Single and paired changes to a nanobody designed against a DUF7793 protein

The target is a DUF7793 domain-containing protein from Cytophaga sp., possibly a single domain of it: MSEHTIYEIEQLKHWIQDGIVHGVYKRDGIITLDVAKQIISLRLGMQNGEIHPAIAYLSESHIITPAARKYFAKEAYIGLTKMAVIVNSKMKSNFLNIYILIDKPVKPTRVFTNKEEAIKWLKS

The starting nanobody, numbered sequentially like the target, is: QVQLVESGGGLVQPGRSLRLSCAASGYDFSMLYMAWYRQAPGKQRELVASILLSGRTKYADSVKGRFTISRDNGKNTVYLQMNSLKPEDTAVYYCNVNGLAYWGQGTQVTVSS

Computed backbone of the complex, before any changes:
């Protein structure tokens, strides 16, 4: 992993690498609406008002409240052109059933189990 | 529709102060990122200062220590306190919300002897 500035709060790390915003959720904590707002605020600050494609890394251990899920389905796309979501193979089926951002996301969104394929799609 | 109204500019002598305000309206979600940009004639628009929902701030090197960005979440308003103004600060100042492509008309700041 090349050197880059990490922007983080307790629940998430962000960085920009090769024109792509990366987000990794750090802990098995609960992501509430207020936390979701702070996550997006931090990302926008890191972007300095510029627009980027994004890649988010999720695991089964993340708990996101219903209010935070609704907020992410719309407001997570502020400052983004499109989003790739990395999940494991088991999560892929469950992700379609438990995240509302699959139901009419406001920007192009795809789910992957392979980072290289996600990056290729983000750059297309 | 998002509307941004900048105010507080004017003609001042070097060393004086101005306070800019920007009120945002027509917005039905949080002001997650607010910023001031400026554009002098013949130059590109540049970031002057930004403030996050948490209150965390950033400043351009040319204004650090002289300018202070702040926000009032109850009024959906961002401010720029500009102290020790220099002729190099002469520009039209614009606010920005959430990195969106909506811009107001701006407010002119002219620093001249």
């Amino acid at each position: 992993m090349s050197e880059h500035t990490i922007y983080e709060i307790e629940q998430l790390k962000h960085w920009i690498q090769d024109g792509i915003v990366h987000g990794v959720y750090k802990r098995d904590g609960i992501i509430t609406l207020d936390v979701a707002k702070q996550i997006i605020s931090l990302r926008l600050g890191m972007q300095n008002g510029e627009i980027h494609p994004a890649i988010a890394y999720l695991s089964e251990s993340h708990i996101i409240t219903p209010a935070a899920r609704k907020y992410f389905a719309k407001e997570a796309y502020i400052g983004l052109t499109k989003m790739a979501v990395i999940v494991n193979s088991k999560m892929k089926s469950n992700f379609l059933n438990i995240y509302i951002l699959i139901d009419k996301p406001v920007k192009p969104t795809r789910v992957f189990t392979n980072k290289e394929e996600a990056i290729k799609w983000l750059k297309s | 529709q998002v509307q941004l109204v900048e105010s507080g500019g004017g003609l001042v002598q070097p060393g004086r102060s101005l306070r800019l305000s920007c009120a945002a309206s027509g917005y039905d979600f949080s002001m997650l990122y607010m910023a001031w940009y400026r554009q002098a004639p013949g130059k590109q628009r540049e970031l002057v200062a930004s403030i996050l929902l948490s209150g965390r701030t950033k400043y351009a090197d040319s204004v650090k220590g002289r300018f202070t960005i702040s926000r009032d979440n109850g009024k959906n308003t961002v401010y720029l306190q500009m102290n020790s103004l220099k002729p190099e600060d002469t520009a039209v100042y614009y606010c920005n919300v959430n990195g969106l492509a909506y811009w107001g008309q701006g407010t002119q700041v002219t620093v001249s002897s």

Every structure, gain, loss and neutral result described here is computed rather than measured.

The G99I mutant, in the binder's CDR3, gives a predicted loss relative to the starting design. Glycine only grazes target G49, whereas isoleucine rests against both L44 and G49. Elsewhere, binder Y33 loses its packing on target N48 and G49, and binder Y37 its hydrogen bond to the N48 backbone. The weakened hold on this loop may outweigh the added contact.

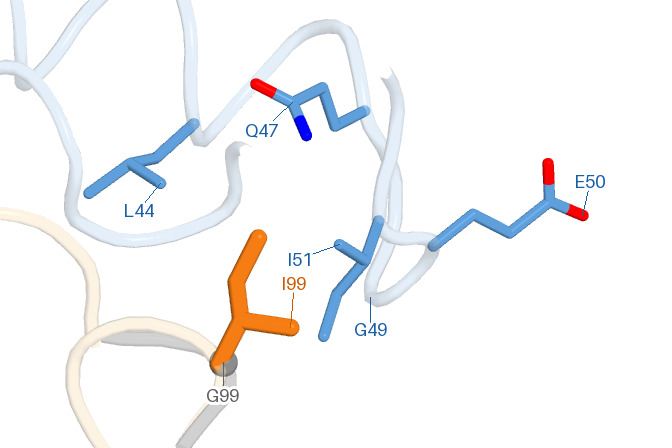
G99I near target L44 and Q47 and the G49–I51 stretch, with the old side chain gray, the new one orange and target residues blue. Dashes in these pictures mark polar contacts in a single prediction; the discussion ignores those that don't recur across predictions.

Combining L32F in CDR1 with S54T in CDR2 produces a large predicted loss, and the mutant cannot be placed reliably on the target. Binder L32 originally lies against K37, I40, S41 and L44 of a target helix, with its backbone hydrogen-bonded to S41, while binder S54 only brushes target Q38. An aromatic ring may fit the leucine site poorly, but the two changes are not separated.

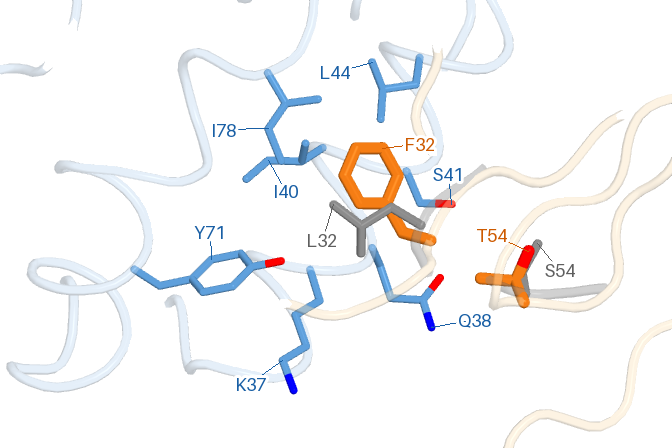
L32F and S54T, overlaid on the earlier pose, near target K37, Q38, I40, S41 and L44.

L53Q, in CDR2, also brings a large predicted loss, with no dependable binding pose. The leucine contacts target K37 and Q38 and makes a backbone hydrogen bond to S41. Lysine and glutamine have nonpolar stems beneath their polar tips, and leucine probably covers these better than an amide can.

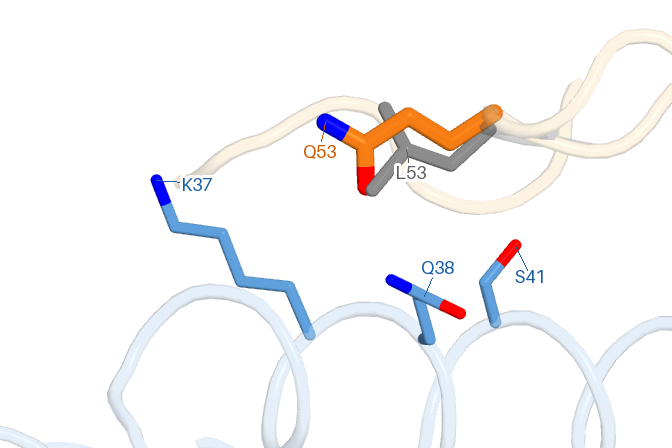
L53Q beside target K37, Q38 and S41.

For L52N in CDR2 with N98V in CDR3, the predicted loss is again large and the pose uncertain. In the starting design, binder L52 meets target L42, and binder N98 sits against target L44 and I78. Putting a polar group at a leucine–leucine contact is a plausible cause, although the valine may contribute.

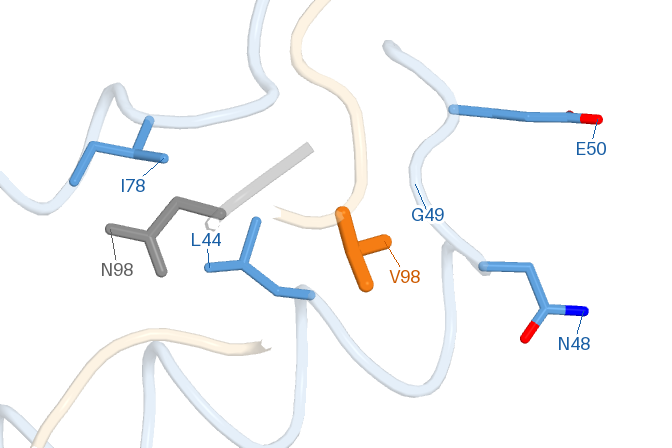
N98V, overlaid on the earlier pose, near target L44, N48, G49, E50 and I78.

S30D, in CDR1, yields a predicted gain and becomes the best design so far. Serine hydrogen-bonds to target K37; aspartate packs against that lysine, forms a salt bridge with it and also hydrogen-bonds to target Y71. Binder L52 picks up contact with target S41, while binder L32 loses contact with L44. The gain probably comes from a carboxylate that suits both a positive charge and a tyrosine hydroxyl.

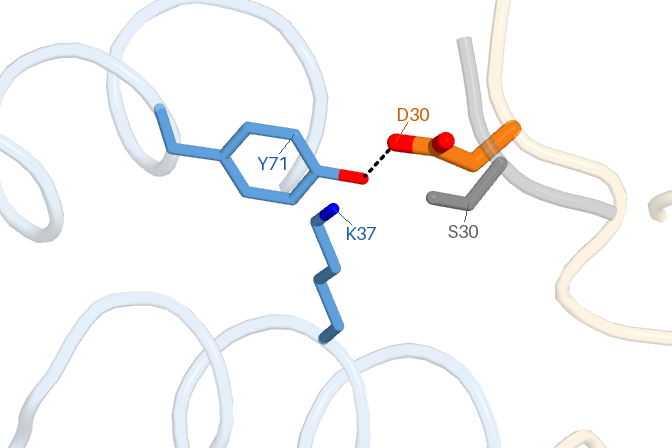
S30D with target K37 and Y71.

Adding L52I and G99I to the D30 design gives a further predicted gain, and both are carried forward. Binder I52 keeps leucine's contacts with target S41 and L42, and I99 again reaches target L44 and G49. Binder Y33 now hydrogen-bonds to target N48 and the G49 backbone, and binder S50 to N48, while binder K58 gives up its bond to N48 and N98 its contact with L44. The rearranged bonding at this loop may explain the gain. G99I alone was unfavorable in the starting design, so its effect may depend on context, or L52I may supply the benefit.

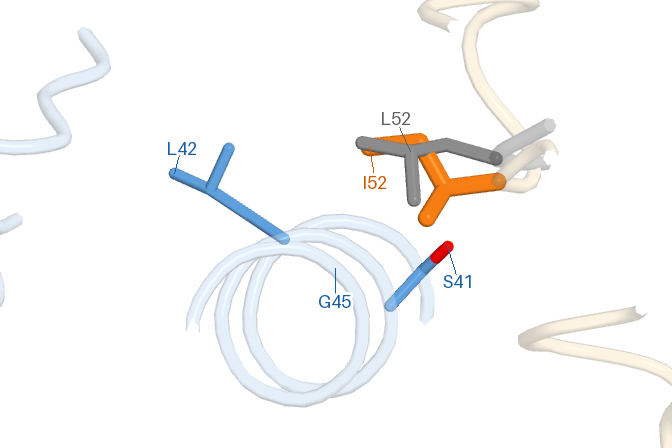
L52I beside target S41, L42 and G45.

The L53R and N98H mutant shows a large predicted loss against this new best design. Arginine keeps the backbone bond to target S41 and forms a salt bridge with target D34, but it no longer packs against S41 and brings positive charge close to target K37. Histidine makes only marginal contact with target I78, which asparagine lay against. Charge repulsion and poorer packing could each contribute.

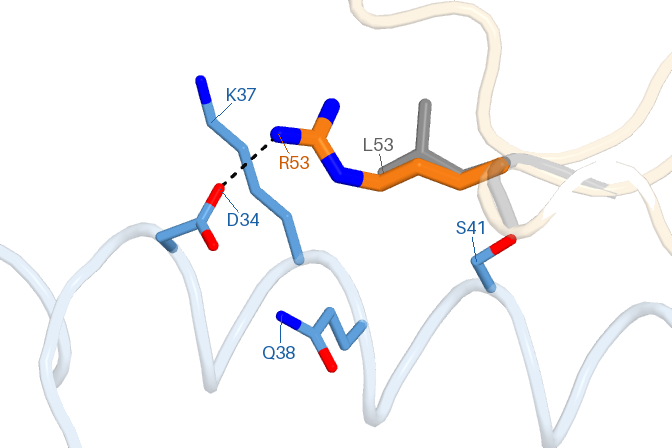
L53R among target D34, K37, Q38 and S41.

Pairing L53Y with I99K likewise leads to a large predicted loss. Tyrosine retains leucine's contacts, adding packing on target Q38 and a hydrogen bond to D34. Lysine still lies against target L44 and G49 and bonds to the backbone of L44 and E50. However, target N48 loses its hydrogen bonds to binder Y33 and S50, along with its packing against Y33. That disruption may outweigh the new contacts, though neither change can be singled out.

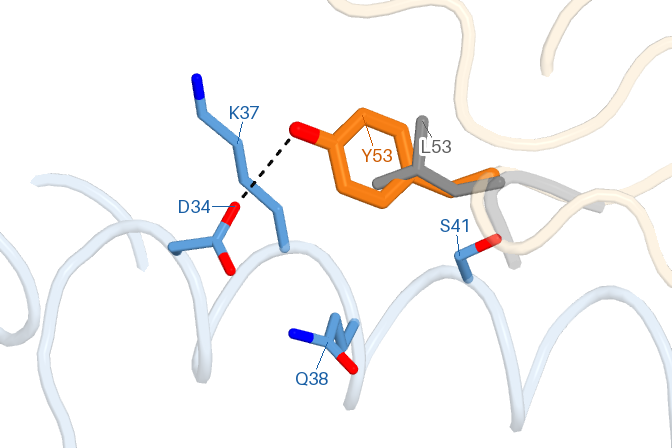
L53Y among target D34, K37, Q38 and S41.

A large predicted loss follows Y33K in CDR1, and no credible pose emerges. The tyrosine lies across target L44, G45 and N48, where the helix gives way to a loop, and hydrogen-bonds to N48 and the G49 backbone. A flexible, charged lysine is unlikely to replace both the flat ring and its bonding.

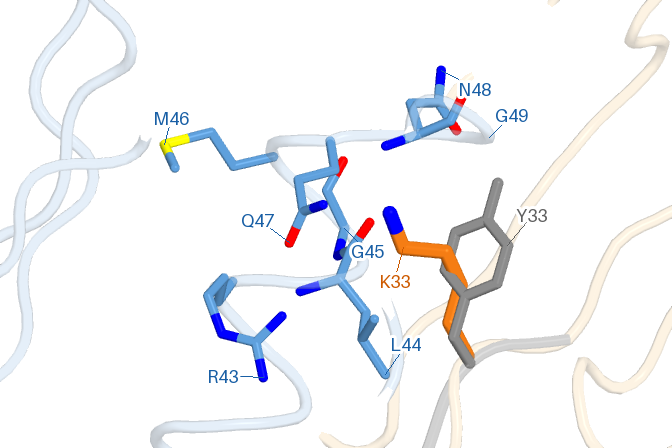
Y33K, overlaid on the earlier pose, beside the target stretch from R43 to G49.

D30I with I99E results in a large predicted loss and leaves the binder's placement unresolved. Isoleucine at binder position 30 cannot make aspartate's salt bridge to target K37 or its hydrogen bond to Y71. Glutamate at position 99 replaces a nonpolar contact with target L44 and G49 by a negative charge near target E50. Either could be responsible.

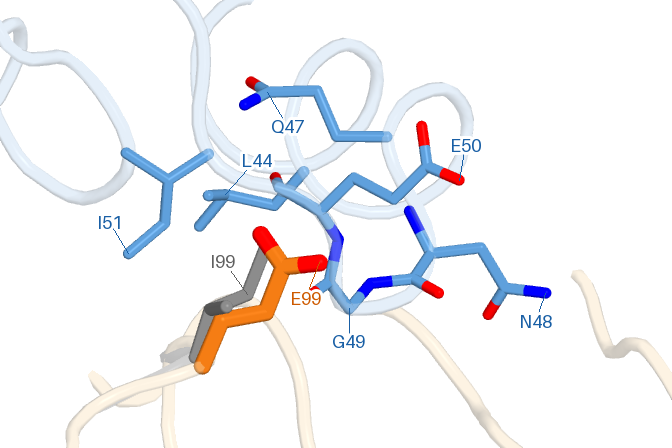
I99E, overlaid on the earlier pose, near target L44 and Q47 through I51.

R56S in CDR2 together with I99G is predicted to be about neutral, so the best design so far stands. Serine loses arginine's contact with Y7 on a target strand, and glycine gives up L44 and scarcely reaches G49. Unless the changes offset each other, neither side chain is essential, which suggests that I99 is not the main source of the earlier gain.

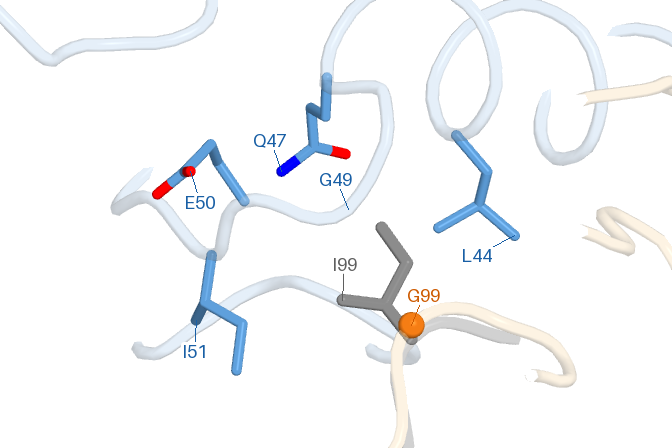
I99G near target L44, Q47, G49, E50 and I51.

Changing adjacent CDR1 residues, L32V and Y33R, causes a large predicted loss with no trustworthy pose. Valine shortens the side chain that meets target I40 and S41, and arginine removes the ring that covers target L44, G45 and N48. The result agrees with Y33K, but does not isolate the arginine.

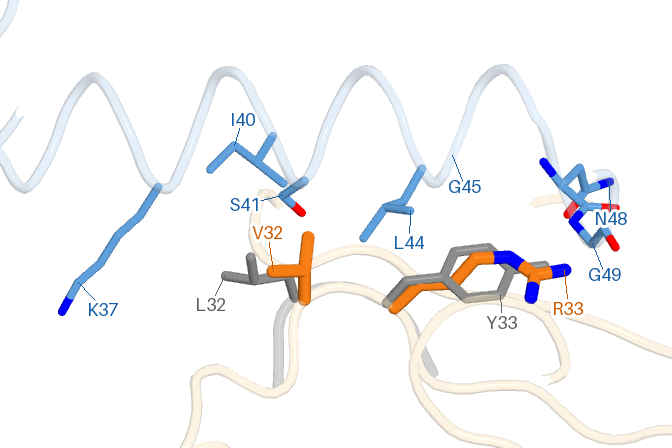
L32V and Y33R, overlaid on the earlier pose, near target K37, I40, S41, L44, G45, N48 and G49.

L32V alone is enough for a large predicted loss. Valine keeps the packing and backbone bond at target S41 but no longer reaches I40, and binder D30 loses its hydrogen bond to target Y71. Binder F29 gains contact with target E75 and I78, evidently without compensating. Leucine's extra length appears to help seat CDR1 against the helix.

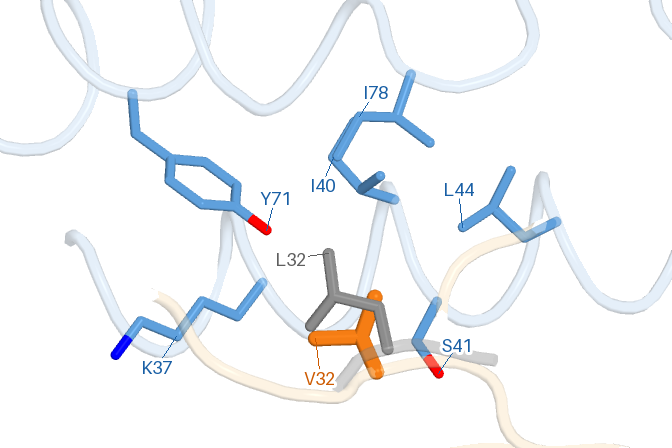
L32V near target K37, I40, S41, L44, Y71 and I78.

R56W makes essentially no predicted difference and is not retained. Arginine touches only target Y7, whereas tryptophan spreads over Y7, L42, G45 and M46. Binder K58 meanwhile loses both its hydrogen bond and its packing with Y7. The exchange may roughly cancel, so a broader contact need not mean a better design.

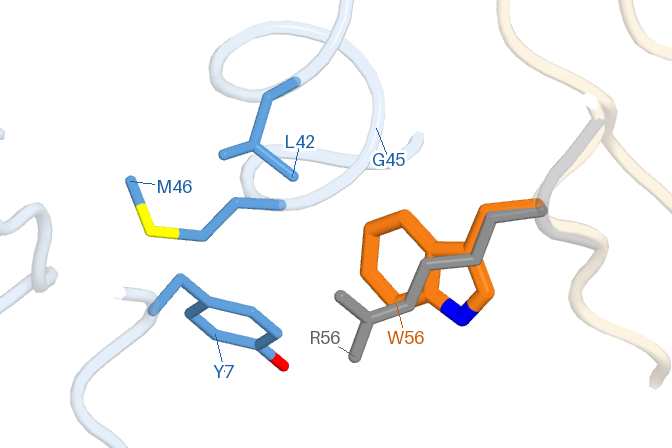
R56W with target Y7, L42, G45 and M46.

The double glutamine mutant, L32Q and L53Q, incurs a large predicted loss. Binder Q32 preserves leucine's contacts with target I40 and S41 and adds a hydrogen bond to Y71, and binder F29 gains contact with target E75 and I78. Binder Q53 keeps only its backbone bond to S41, losing its packing on K37 and S41. L53Q was already costly in the starting design and may account for this result, leaving the effect of L32Q uncertain.

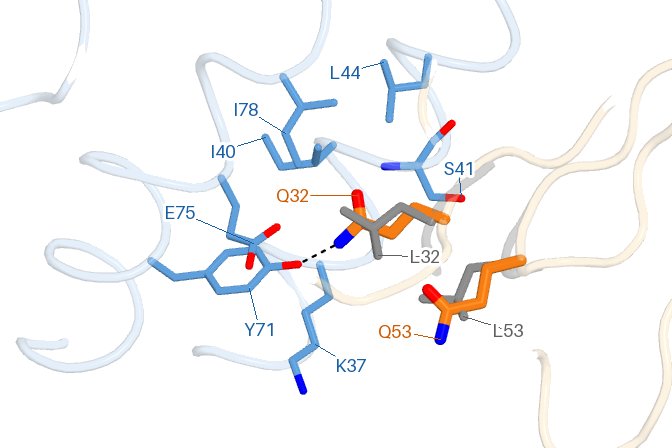
L32Q and L53Q near target K37, I40, S41, L44, Y71, E75 and I78.

With L32Y and I52L, the predicted loss is large and no reliable pose is found. Binder position 52, which meets target S41 and L42, returns to a leucine that earlier designs accommodate. The tyrosine is therefore the likelier cause: like phenylalanine, it may be the wrong shape for the site at target I40 and S41, although neither ring is tested alone.

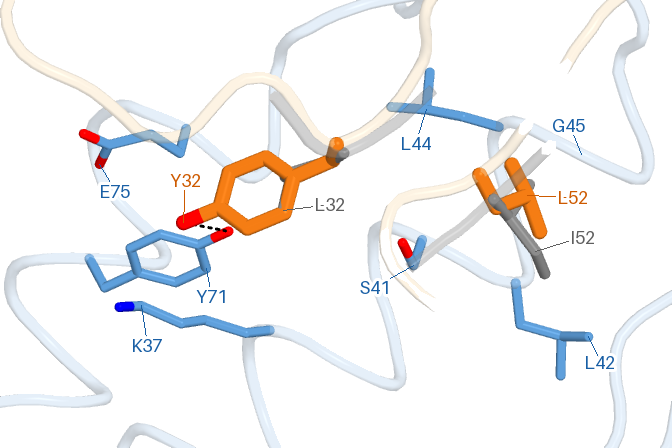
L32Y and I52L, overlaid on the earlier pose, near target K37, S41, L42, L44, G45, Y71 and E75.

D28G, in CDR1, leaves the prediction about unchanged and is not adopted. Aspartate only skims target K74, and glycine makes no consistent contact. Unlike binder D30, this acidic residue forms no salt bridge and seems to add little.

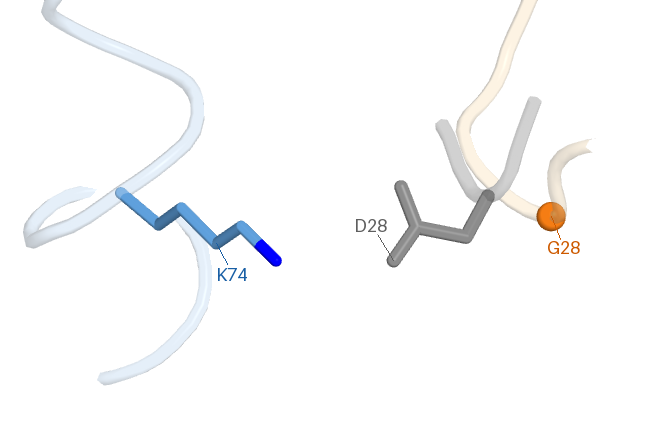
D28G near target K74.

R56Y with I99V gives neither a clear predicted gain nor a loss, and the best design so far is kept. Tyrosine does not maintain arginine's contact with target Y7. Valine trades target L44 for I51 while staying against G49, which binder Y33 now also packs against. Both positions again appear tolerant.

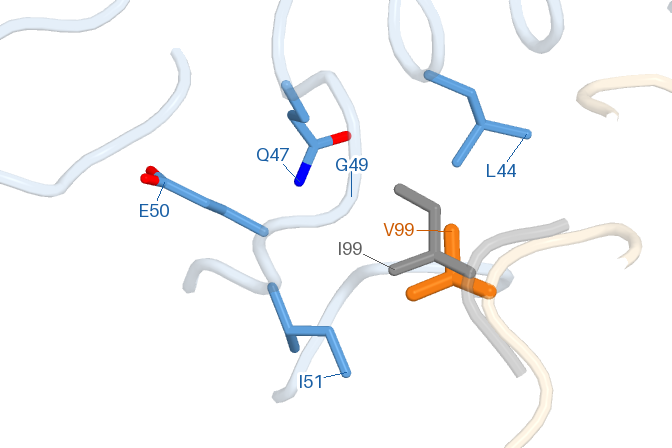
I99V near target L44, Q47, G49, E50 and I51.

The best design overall carries S30D, L52I and G99I, and shows a large predicted gain over the start with a confidently modelled interface. Its sequence is: QVQLVESGGGLVQPGRSLRLSCAASGYDFDMLYMAWYRQAPGKQRELVASIILSGRTKYADSVKGRFTISRDNGKNTVYLQMNSLKPEDTAVYYCNVNILAYWGQGTQVTVSS

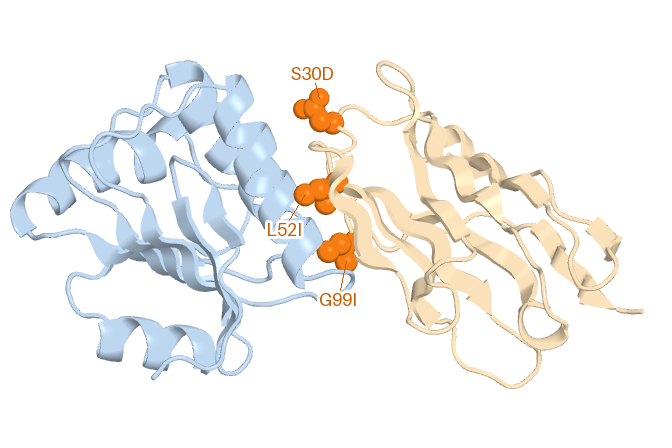
The final complex, with the target pale blue, the binder pale orange and side chains that differ from the start as orange spheres.

The predictions favor a binder that fits closely along the target helix from K37 to G45 and hydrogen-bonds to the following N48–G49 loop. Binder position 30 is best served by aspartate, paired with target K37 and Y71. Leucine is preferred at binder positions 32 and 53, covering target I40, S41 and K37, with both backbones bonded to S41. Position 52 suits a branched nonpolar residue against target L42, isoleucine in the best design. Tyrosine at position 33 supplies both a ring against the helix end and hydrogen bonds to the loop, supported by binder S50 at target N48. Binder positions 28 and 56 are permissive, and position 99 appears to accept glycine, valine or isoleucine once D30 and I52 are present.

The clearest changes to avoid are valine at binder position 32, glutamine at 53 and lysine at 33, each a large predicted loss on its own. Aromatic residues at 32, arginine or tyrosine at 53, asparagine at 52, replacements for N98 and charged residues at 99 are also suspect, though they appear only in paired changes. The predictions favor preserving the helix packing and the bonds to target N48 over adding contacts at their expense.